A lysine on one strand of the target, Immunity protein 74, offers a binder two kinds of grip: a greasy stalk to lie against and a charged tip to pair with. Here a nanobody is edited against the surface around it. Structures and binding changes all come from prediction, not from the lab.

Target: MKITGTRSTITFDLENGFLLKAQGELLINKKFVVYKDSMTHWEPPHENLPITPREIDNIINMAKKMESDQTIQLDFI

Starting nanobody: EVQLQASGGGLVQAGGSLRLSCAASRSIFRFSLAGWYRQAPGKQRELVASINSAGETYYPDSVKGRFAISRDNAENTVYLQMNSLKPEDTAVYYCNTLLDVFKDFWGQGTQVTVSS

Co-folded model of the target and the binder:
Amino acid sequence: MKITGTRSTITFDLENGFLLKAQGELLINKKFVVYKDSMTHWEPPHENLPITPREIDNIINMAKKMESDQTIQLDFI
Amino acid sequence: EVQLQASGGGLVQAGGSLRLSCAASRSIFRFSLAGWYRQAPGKQRELVASINSAGETYYPDSVKGRFAISRDNAENTVYLQMNSLKPEDTAVYYCNTLLDVFKDFWGQGTQVTVSS
């Protein structure tokens, strides 16, 4: 999985053609807060497919395992 | 590609002061979230100061009131003023800047040693 983002958005690229873009906030203490209730839709071309709670949990778990360098810590709220 | 150069470390007595500098190879600090980190042997690296593009600053409680981060955009440089130094401040200090959430640049470390 690849993660990219801006000051207010984060994109989870599952590297299988599925991307999920969520809303968030880059804080001054170098944490990034991800709003879980914004994790609701796949990006085109899969925007009409449902996303399940289990798929959301899997993305969160994979993202947490990727925090090896400590430059940005993700906080899902 | 951005290159960061940290300097200004050294040996200082407890209660003393040092000023660290982090020079960038191009104008990046005015657009990014810059920070200073430190790492003592056997410990995890920790953030000790940050400054954003708007000039807002952050310090953890361990250094608040003793450390001050500043930026000089004309010189492409970020500074860390360290006052009232304690032996527990002994570490390698690194500068960093974040352009995006996962696009960052790191400087080489500079050693700070505070003797009692």
């Amino acid at each position: 999985m690849k993660i990219t983002g801006t000051r207010s958005t984060i994109t989870f690229d599952l590297e299988n053609g599925f991307l999920l873009k969520a809303q968030g906030e880059l804080l001054i203490n170098k944490k990034f807060v991800v709003y879980k209730d914004s994790m609701t839709h796949w990006e085109p071309p899969h925007e009409n497919l449902p996303i399940t709670p289990r798929e959301i949990d899997n993305i969160i778990n994979m993202a947490k395992k990727m925090e090896s360098d400590q430059t940005i810590q993700l906080d899902f709220i | 590609e951005v290159q960061l150069q940290a300097s200004g470390g050294g040996l200082v007595q407890a209660g003393g002061s040092l000023r660290l500098s982090c020079a960038a190879s191009r104008s990046i600090f005015r657009f990014s979230l810059a920070g200073w980190y430190r790492q003592a042997p056997g410990k995890q690296r920790e953030l000790v100061a940050s400054i954003n593009s708007a000039g807002e600053t952050y310090y953890p409680d361990s250094v608040k009131g003793r450390f001050a981060i500043s930026r000089d955009n004309a010189e492409n440089t970020v500074y860390l003023q360290m006052n009232s130094l304690k032996p527990e401040d002994t570490a390698v200090y690194y500068c960093n800047t974040l352009l995006d959430v996962f696009k960052d640049f790191w400087g080489q470390g500079t050693q700070v040693t505070v003797s009692s």

Numbering runs sequentially along each chain, not by an antibody scheme. Edits and unlabelled residues belong to the nanobody.

At the outset, L33, Y37, L47, N96 and L98 surround target K30. CDR2 meets target I28 and N29, while V101 and F102 in CDR3 cover a largely hydrophobic patch around target I72. This design is the current lead, against which a step is judged.

If I51V+Y58W+V101T is introduced, the predicted verdict for binding is no change. In CDR2, I51 only grazes target I28, and tryptophan at 58 keeps tyrosine's contacts with target I28 and N29. The more polar T101 gives up valine's packing on target T6, F32 and I72, while F102 reaches target G5. None of these edits is kept.

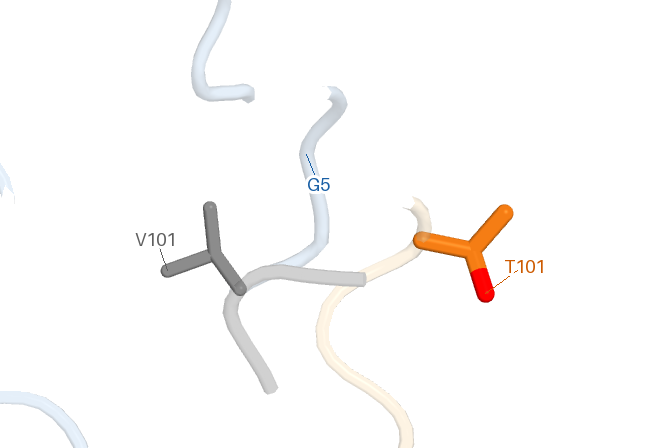
V101T beside target G5, with the old binder laid onto the new pose; close-ups show old side chains gray, new ones orange and target residues blue. Throughout, dashed lines are the polar contacts of just the one model drawn; the text follows the consensus of the predictions, so the two can differ.

With S50G+I51V+D100N in place, predicted binding falls. Glycine lacks the hydroxyl with which S50 hydrogen-bonds to the backbone of target I28, and it may also loosen CDR2. The other two positions make only glancing contact. The variant cannot be placed reliably on the target, so this reading rests on the old contacts.

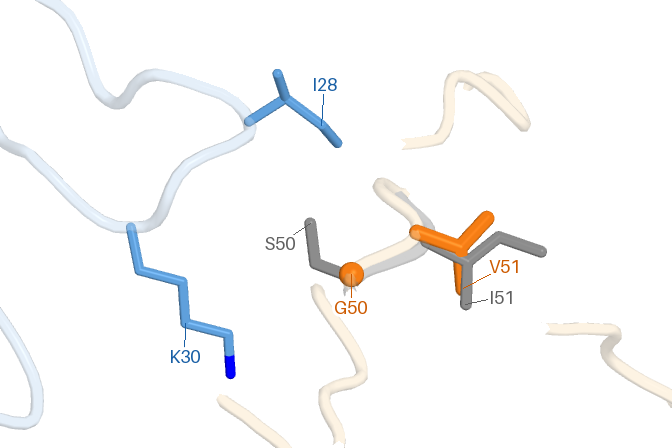
S50G+I51V near target I28 and K30, overlaid on the earlier pose.

The outcome of L98D+F102I for engagement of the target is a predicted loss. L98 lies against target K30 and I72, and F102 spreads over target I3, T4, I10, I72 and L74. The new pose is uncertain, but a charge and a smaller side chain probably cover these nonpolar surfaces less well.

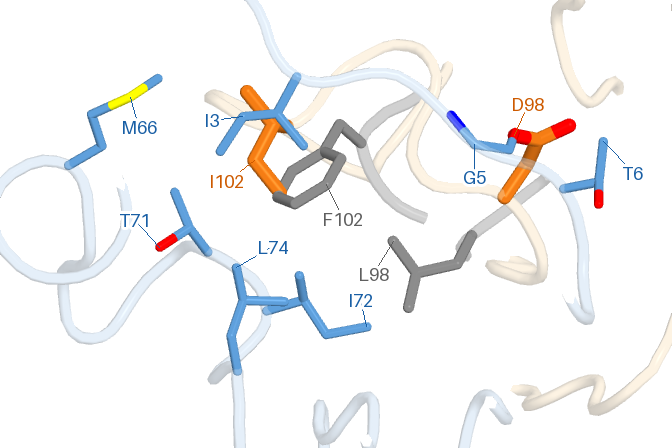
L98D+F102I among target I3, T71, I72 and L74.

If A34L+L99E+D104E is introduced, modelled binding stays about the same. A34 in CDR1 merely brushes target K30, and L99 has no lasting contact. Glutamate at 104 lengthens the acid that hydrogen-bonds to target T71. No dependable pose shows whether that bond survives, and the current lead stays.

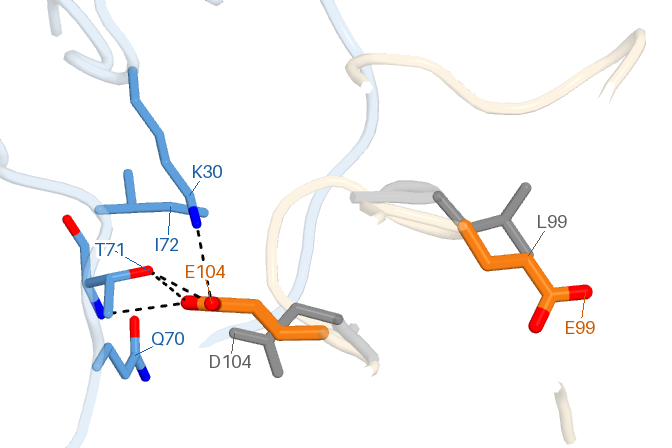
L99E+D104E near target K30, Q70 and T71.

With Y58D+L98S+D100N in place, predicted binding drops. Small polar groups replace the ring that rests on target I28 and N29 and the leucine beside target K30 and I72. Lost packing is a plausible cause, though the variant's placement is unresolved.

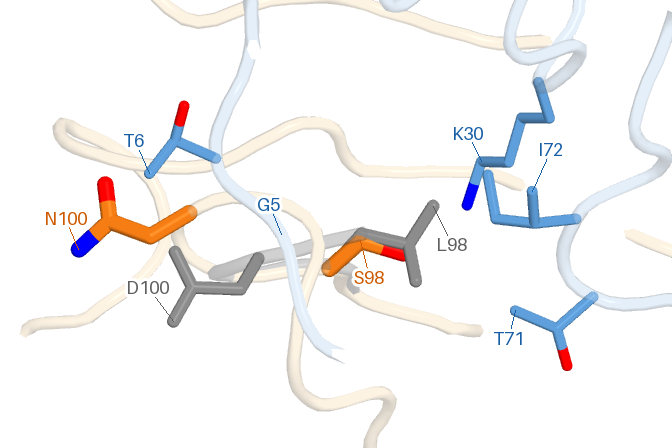
L98S+D100N near target G5, K30 and I72, overlaid on the earlier pose.

The outcome of N96D+D100N+V101F is weaker predicted engagement. N96 in CDR3 hydrogen-bonds to target K30, so an acid there looks attractive on paper. Phenylalanine, however, may overfill valine's place among target G5, T6, F32 and I72. Without a trustworthy pose, the effects cannot be separated.

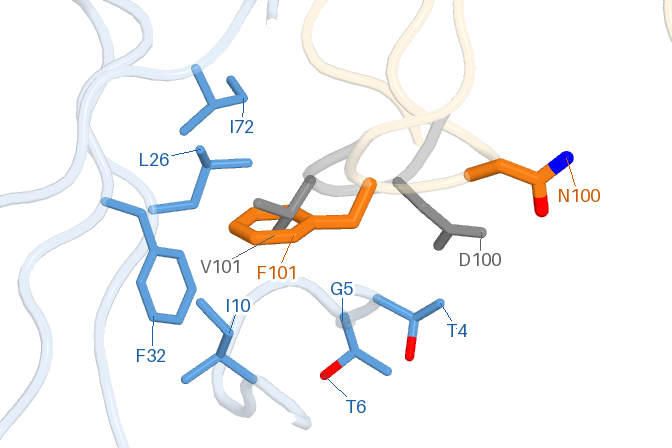
D100N+V101F among target G5, T6, F32 and I72.

If S32D+S50M+V101T is introduced, the predicted verdict is improvement. S32 in CDR1 has no stable partner, whereas D32 forms a salt bridge with target R7 and packs against target L26. M50 trades serine's hydrogen bond for contact with target K30, whose stalk suits a flexible nonpolar chain. T101 is about valine's size, but its hydroxyl allows hydrogen bonding to the backbone of target T6 and R7, and it nestles against target T6, L26 and F32.

The surroundings shift too. Framework R45 reaches target Q70, L33 gains target I28 but loses its backbone bond to target K30, and F102 exchanges target L74 for G5. V101T brought no gain in the first step, so its new bonds seem to depend on its companions. All three edits pass into the current lead.

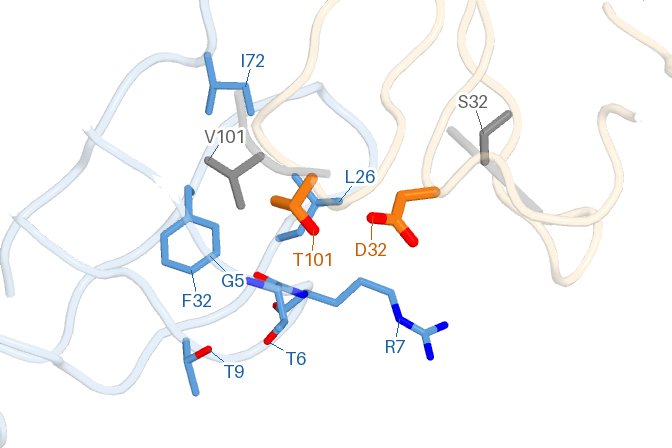
S32D+V101T with target T6, R7, L26 and F32.

With Y58K+L98F in place, predicted binding falls sharply. Lysine removes the flat surface against target I28 and N29, and phenylalanine may crowd target K30, where leucine fits. Both are inferences, since the model finds no convincing pose.

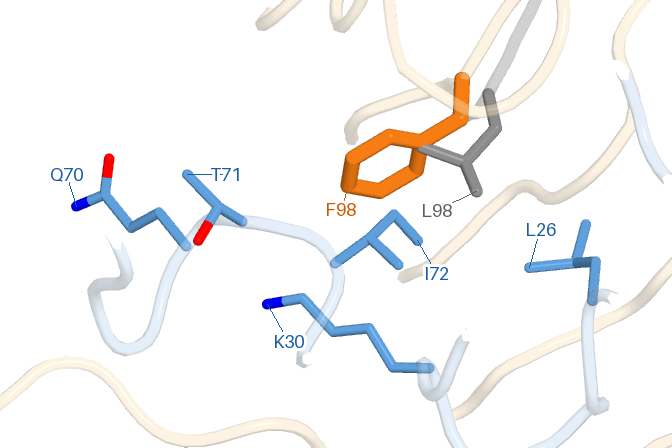
L98F near target L26, K30 and I72.

The outcome of M50Q+N52R+D104N for engagement is a large predicted loss. In the current lead, D104 forms a salt bridge with target K30, which neutral asparagine cannot make. Glutamine makes another neighbour of that lysine more polar, and arginine puts bulk and charge where N52 touches target I28. The pose is uncertain, and any of these could contribute.

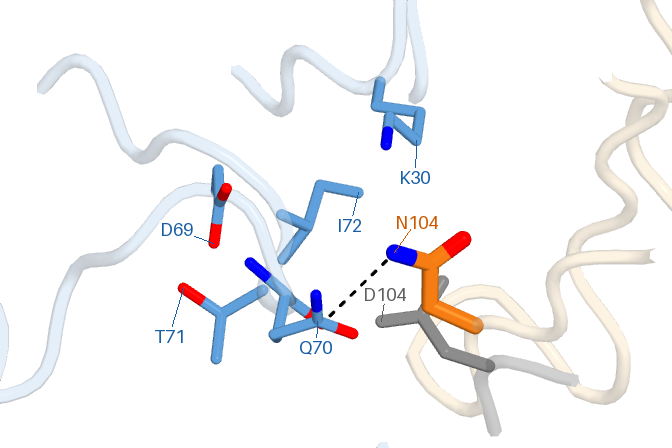
D104N near target K30, Q70 and T71.

If A54D+K103R is introduced, binding is predicted to improve. A54 in CDR2 has no regular contact, but D54 makes a salt bridge with target R7, and M50 now also reaches target I28. Position 103 has no steady partner as either lysine or arginine. The new charge pair is the likelier explanation, though it is not tested alone. Both edits join the current lead.

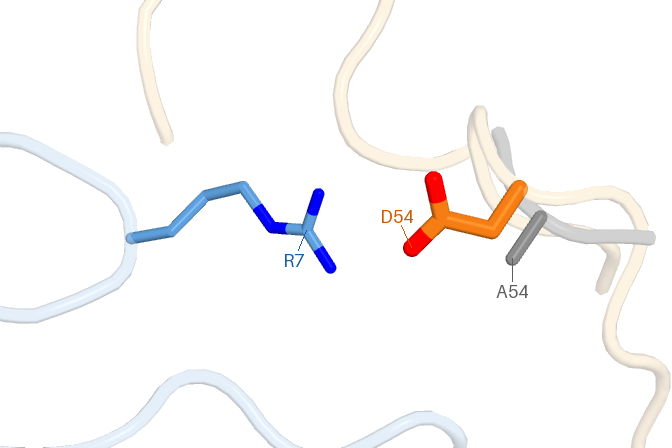
A54D beside target R7.

With D32S+D54G+F102Y in place, computed binding falls steeply. Both acids facing target R7 disappear, and tyrosine brings a hydroxyl into the patch around target I3, I10, F32 and I72. Lost charge pairing and an awkwardly buried polar group are both plausible, but no reliable pose distinguishes them.

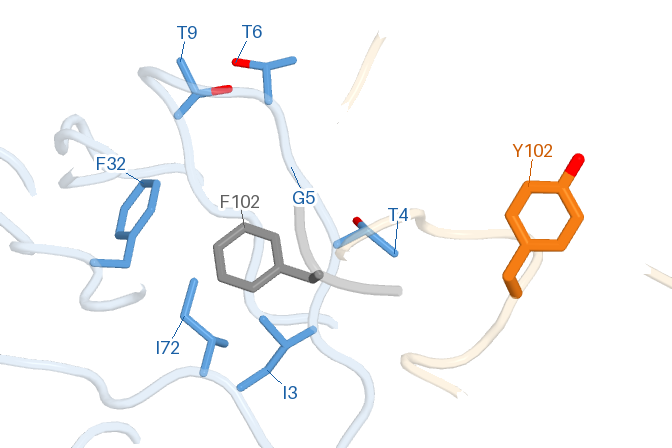
F102Y among target I3, F32 and I72, overlaid on the earlier pose.

The outcome of M50E+N52L+N96R is much weaker predicted engagement. Arginine replaces a hydrogen-bond partner of target K30 with a like charge, which probably repels it. Glutamate replaces methionine's nonpolar contact with target I28 and K30, and leucine changes the shape presented to target I28. Where this variant would sit is unclear.

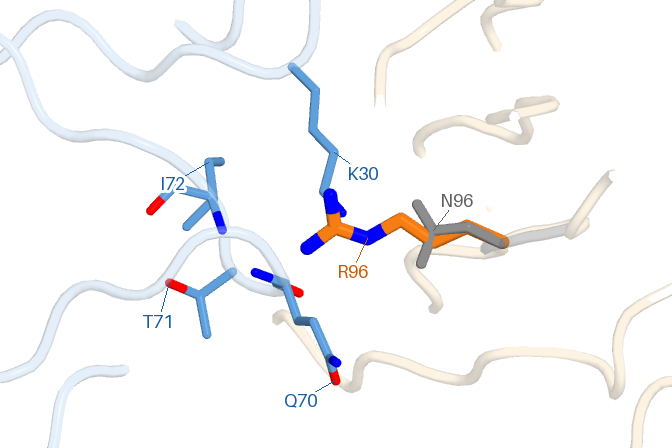
N96R near target K30 and Q70, overlaid on the earlier pose.

If F29L+R30S+S53T is introduced, the predicted verdict is improvement. CDR1 positions 29 and 30 make no consistent contact before or after. In CDR2, S53 hydrogen-bonds to target R7, while T53 only skims it. The contacts do not explain the gain, although removing a positive charge might ease the approach to a basic site. This variant becomes the current lead.

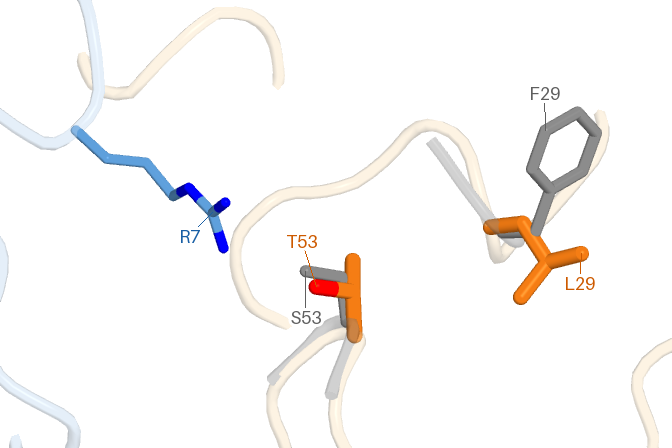
F29L+S53T, with target R7.

With L33R+T101W in place, predicted binding drops a long way. L33 sits against target L26, I28 and K30, an unpromising setting for a positive charge. Tryptophan removes the hydroxyl beside the backbone of target T6 and R7 and probably needs too much room. The resulting pose is too doubtful to check this.

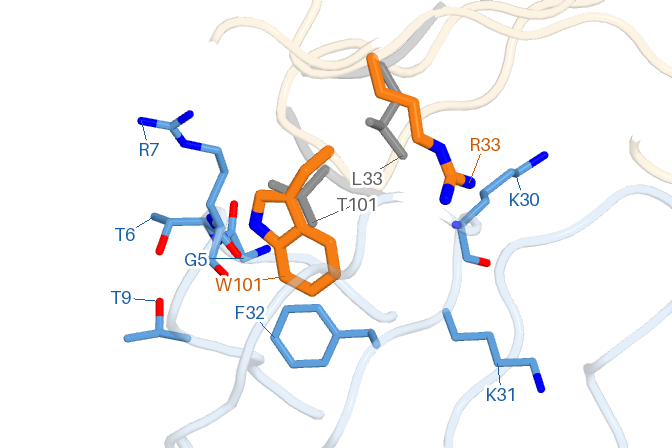
L33R+T101W near target T6, R7, K30 and F32, overlaid on the earlier pose.

The outcome of L98W+D100N for engagement is a severe predicted loss, with no settled pose. Tryptophan may crowd target K30, and both smaller and larger replacements for L98 have now appeared in losing variants. D100 hardly reaches target G5, yet every variant carrying D100N also loses, so its charge could matter.

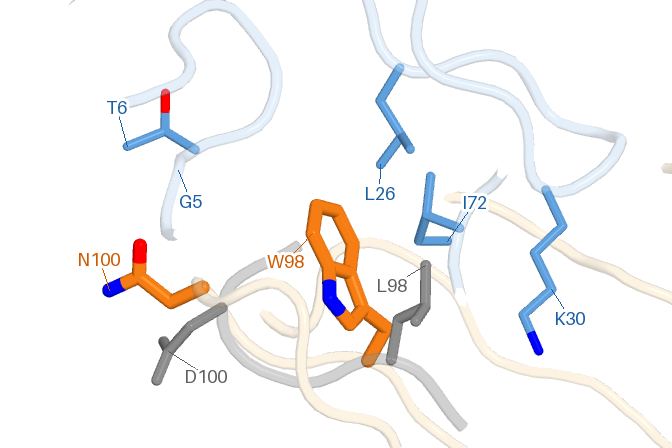
L98W+D100N near target G5, L26 and K30.

If T101Y+D104G is introduced, the predicted verdict is heavy impairment. Glycine abolishes the salt bridge to target K30. Tyrosine has a hydroxyl, but probably holds it too far out to copy threonine's bonds to the backbone of target T6 and R7. The variant's placement is again uncertain.

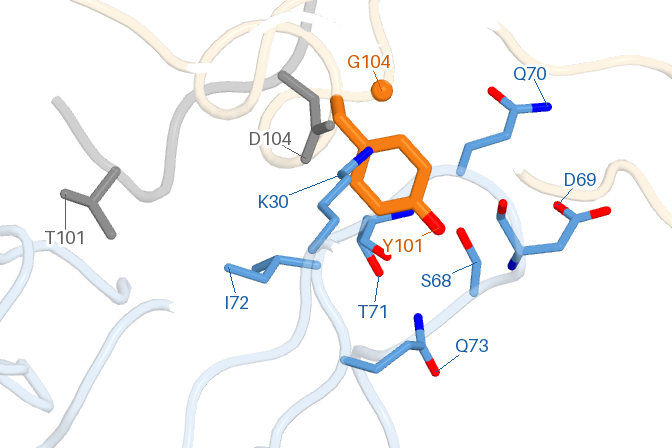
T101Y+D104G, with target K30, Q70 and I72, overlaid on the earlier pose.

With N96D+T101Y in place, predicted binding falls markedly, and no clear pose emerges. D104 is retained this time, which points toward the ring at 101 as a shared problem. However, N96D also alters a hydrogen-bond partner of target K30 and appeared in an earlier loss, so it remains suspect.

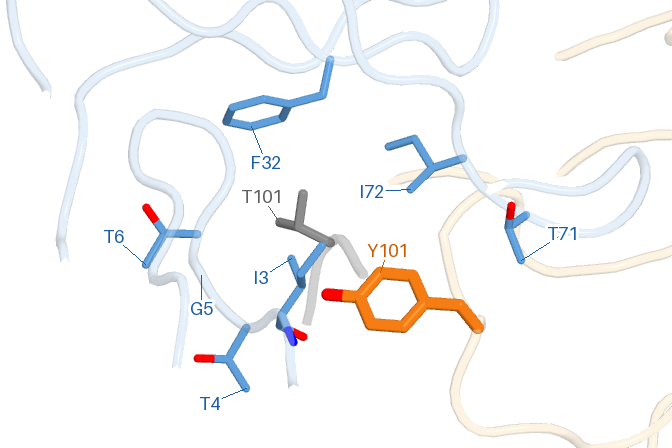
T101Y near target T6, F32 and I72, overlaid on the earlier pose.

The best design overall combines S32D+S50M+V101T, A54D+K103R and F29L+R30S+S53T. It is predicted to bind far better than the start, with a confidently modelled interface.

Final nanobody: EVQLQASGGGLVQAGGSLRLSCAASRSILSFDLAGWYRQAPGKQRELVAMINTDGETYYPDSVKGRFAISRDNAENTVYLQMNSLKPEDTAVYYCNTLLDTFRDFWGQGTQVTVSS

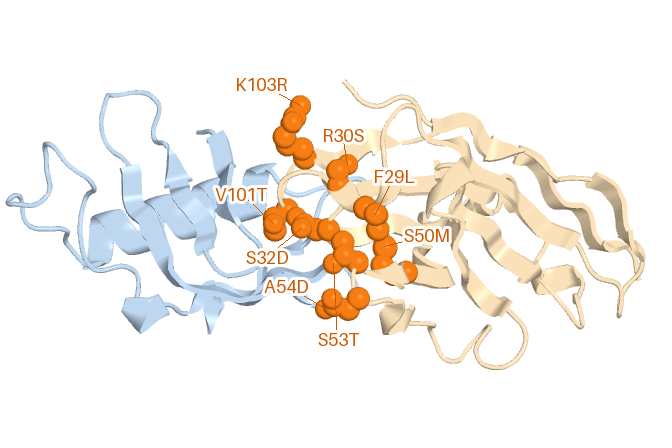
The final complex, with the target pale blue, the binder pale orange and side chains that differ from the start as orange spheres.

The predictions favor enclosing target K30 with nonpolar L33, M50 and L98, while Y37 and N96 supply hydrogen bonds and D104 a salt bridge. They favor acids near target R7, although in the final model D32 only packs there and the D54 bridge is no longer seen. Position 101 suits a small threonine that can reach the backbone of target T6 and R7. Position 102 suits phenylalanine, spread over target I3, I10, F32 and I72. At the edges, N52 and an aromatic at 58 cover target I28, and framework R45 and W106 meet target Q70.

The predictions disfavor rings at 101, replacing L98 or F102, neutralizing D104, and adding positive charge beside target K30. Each warning comes from combined edits, so it is firmer for the combination than for any single residue.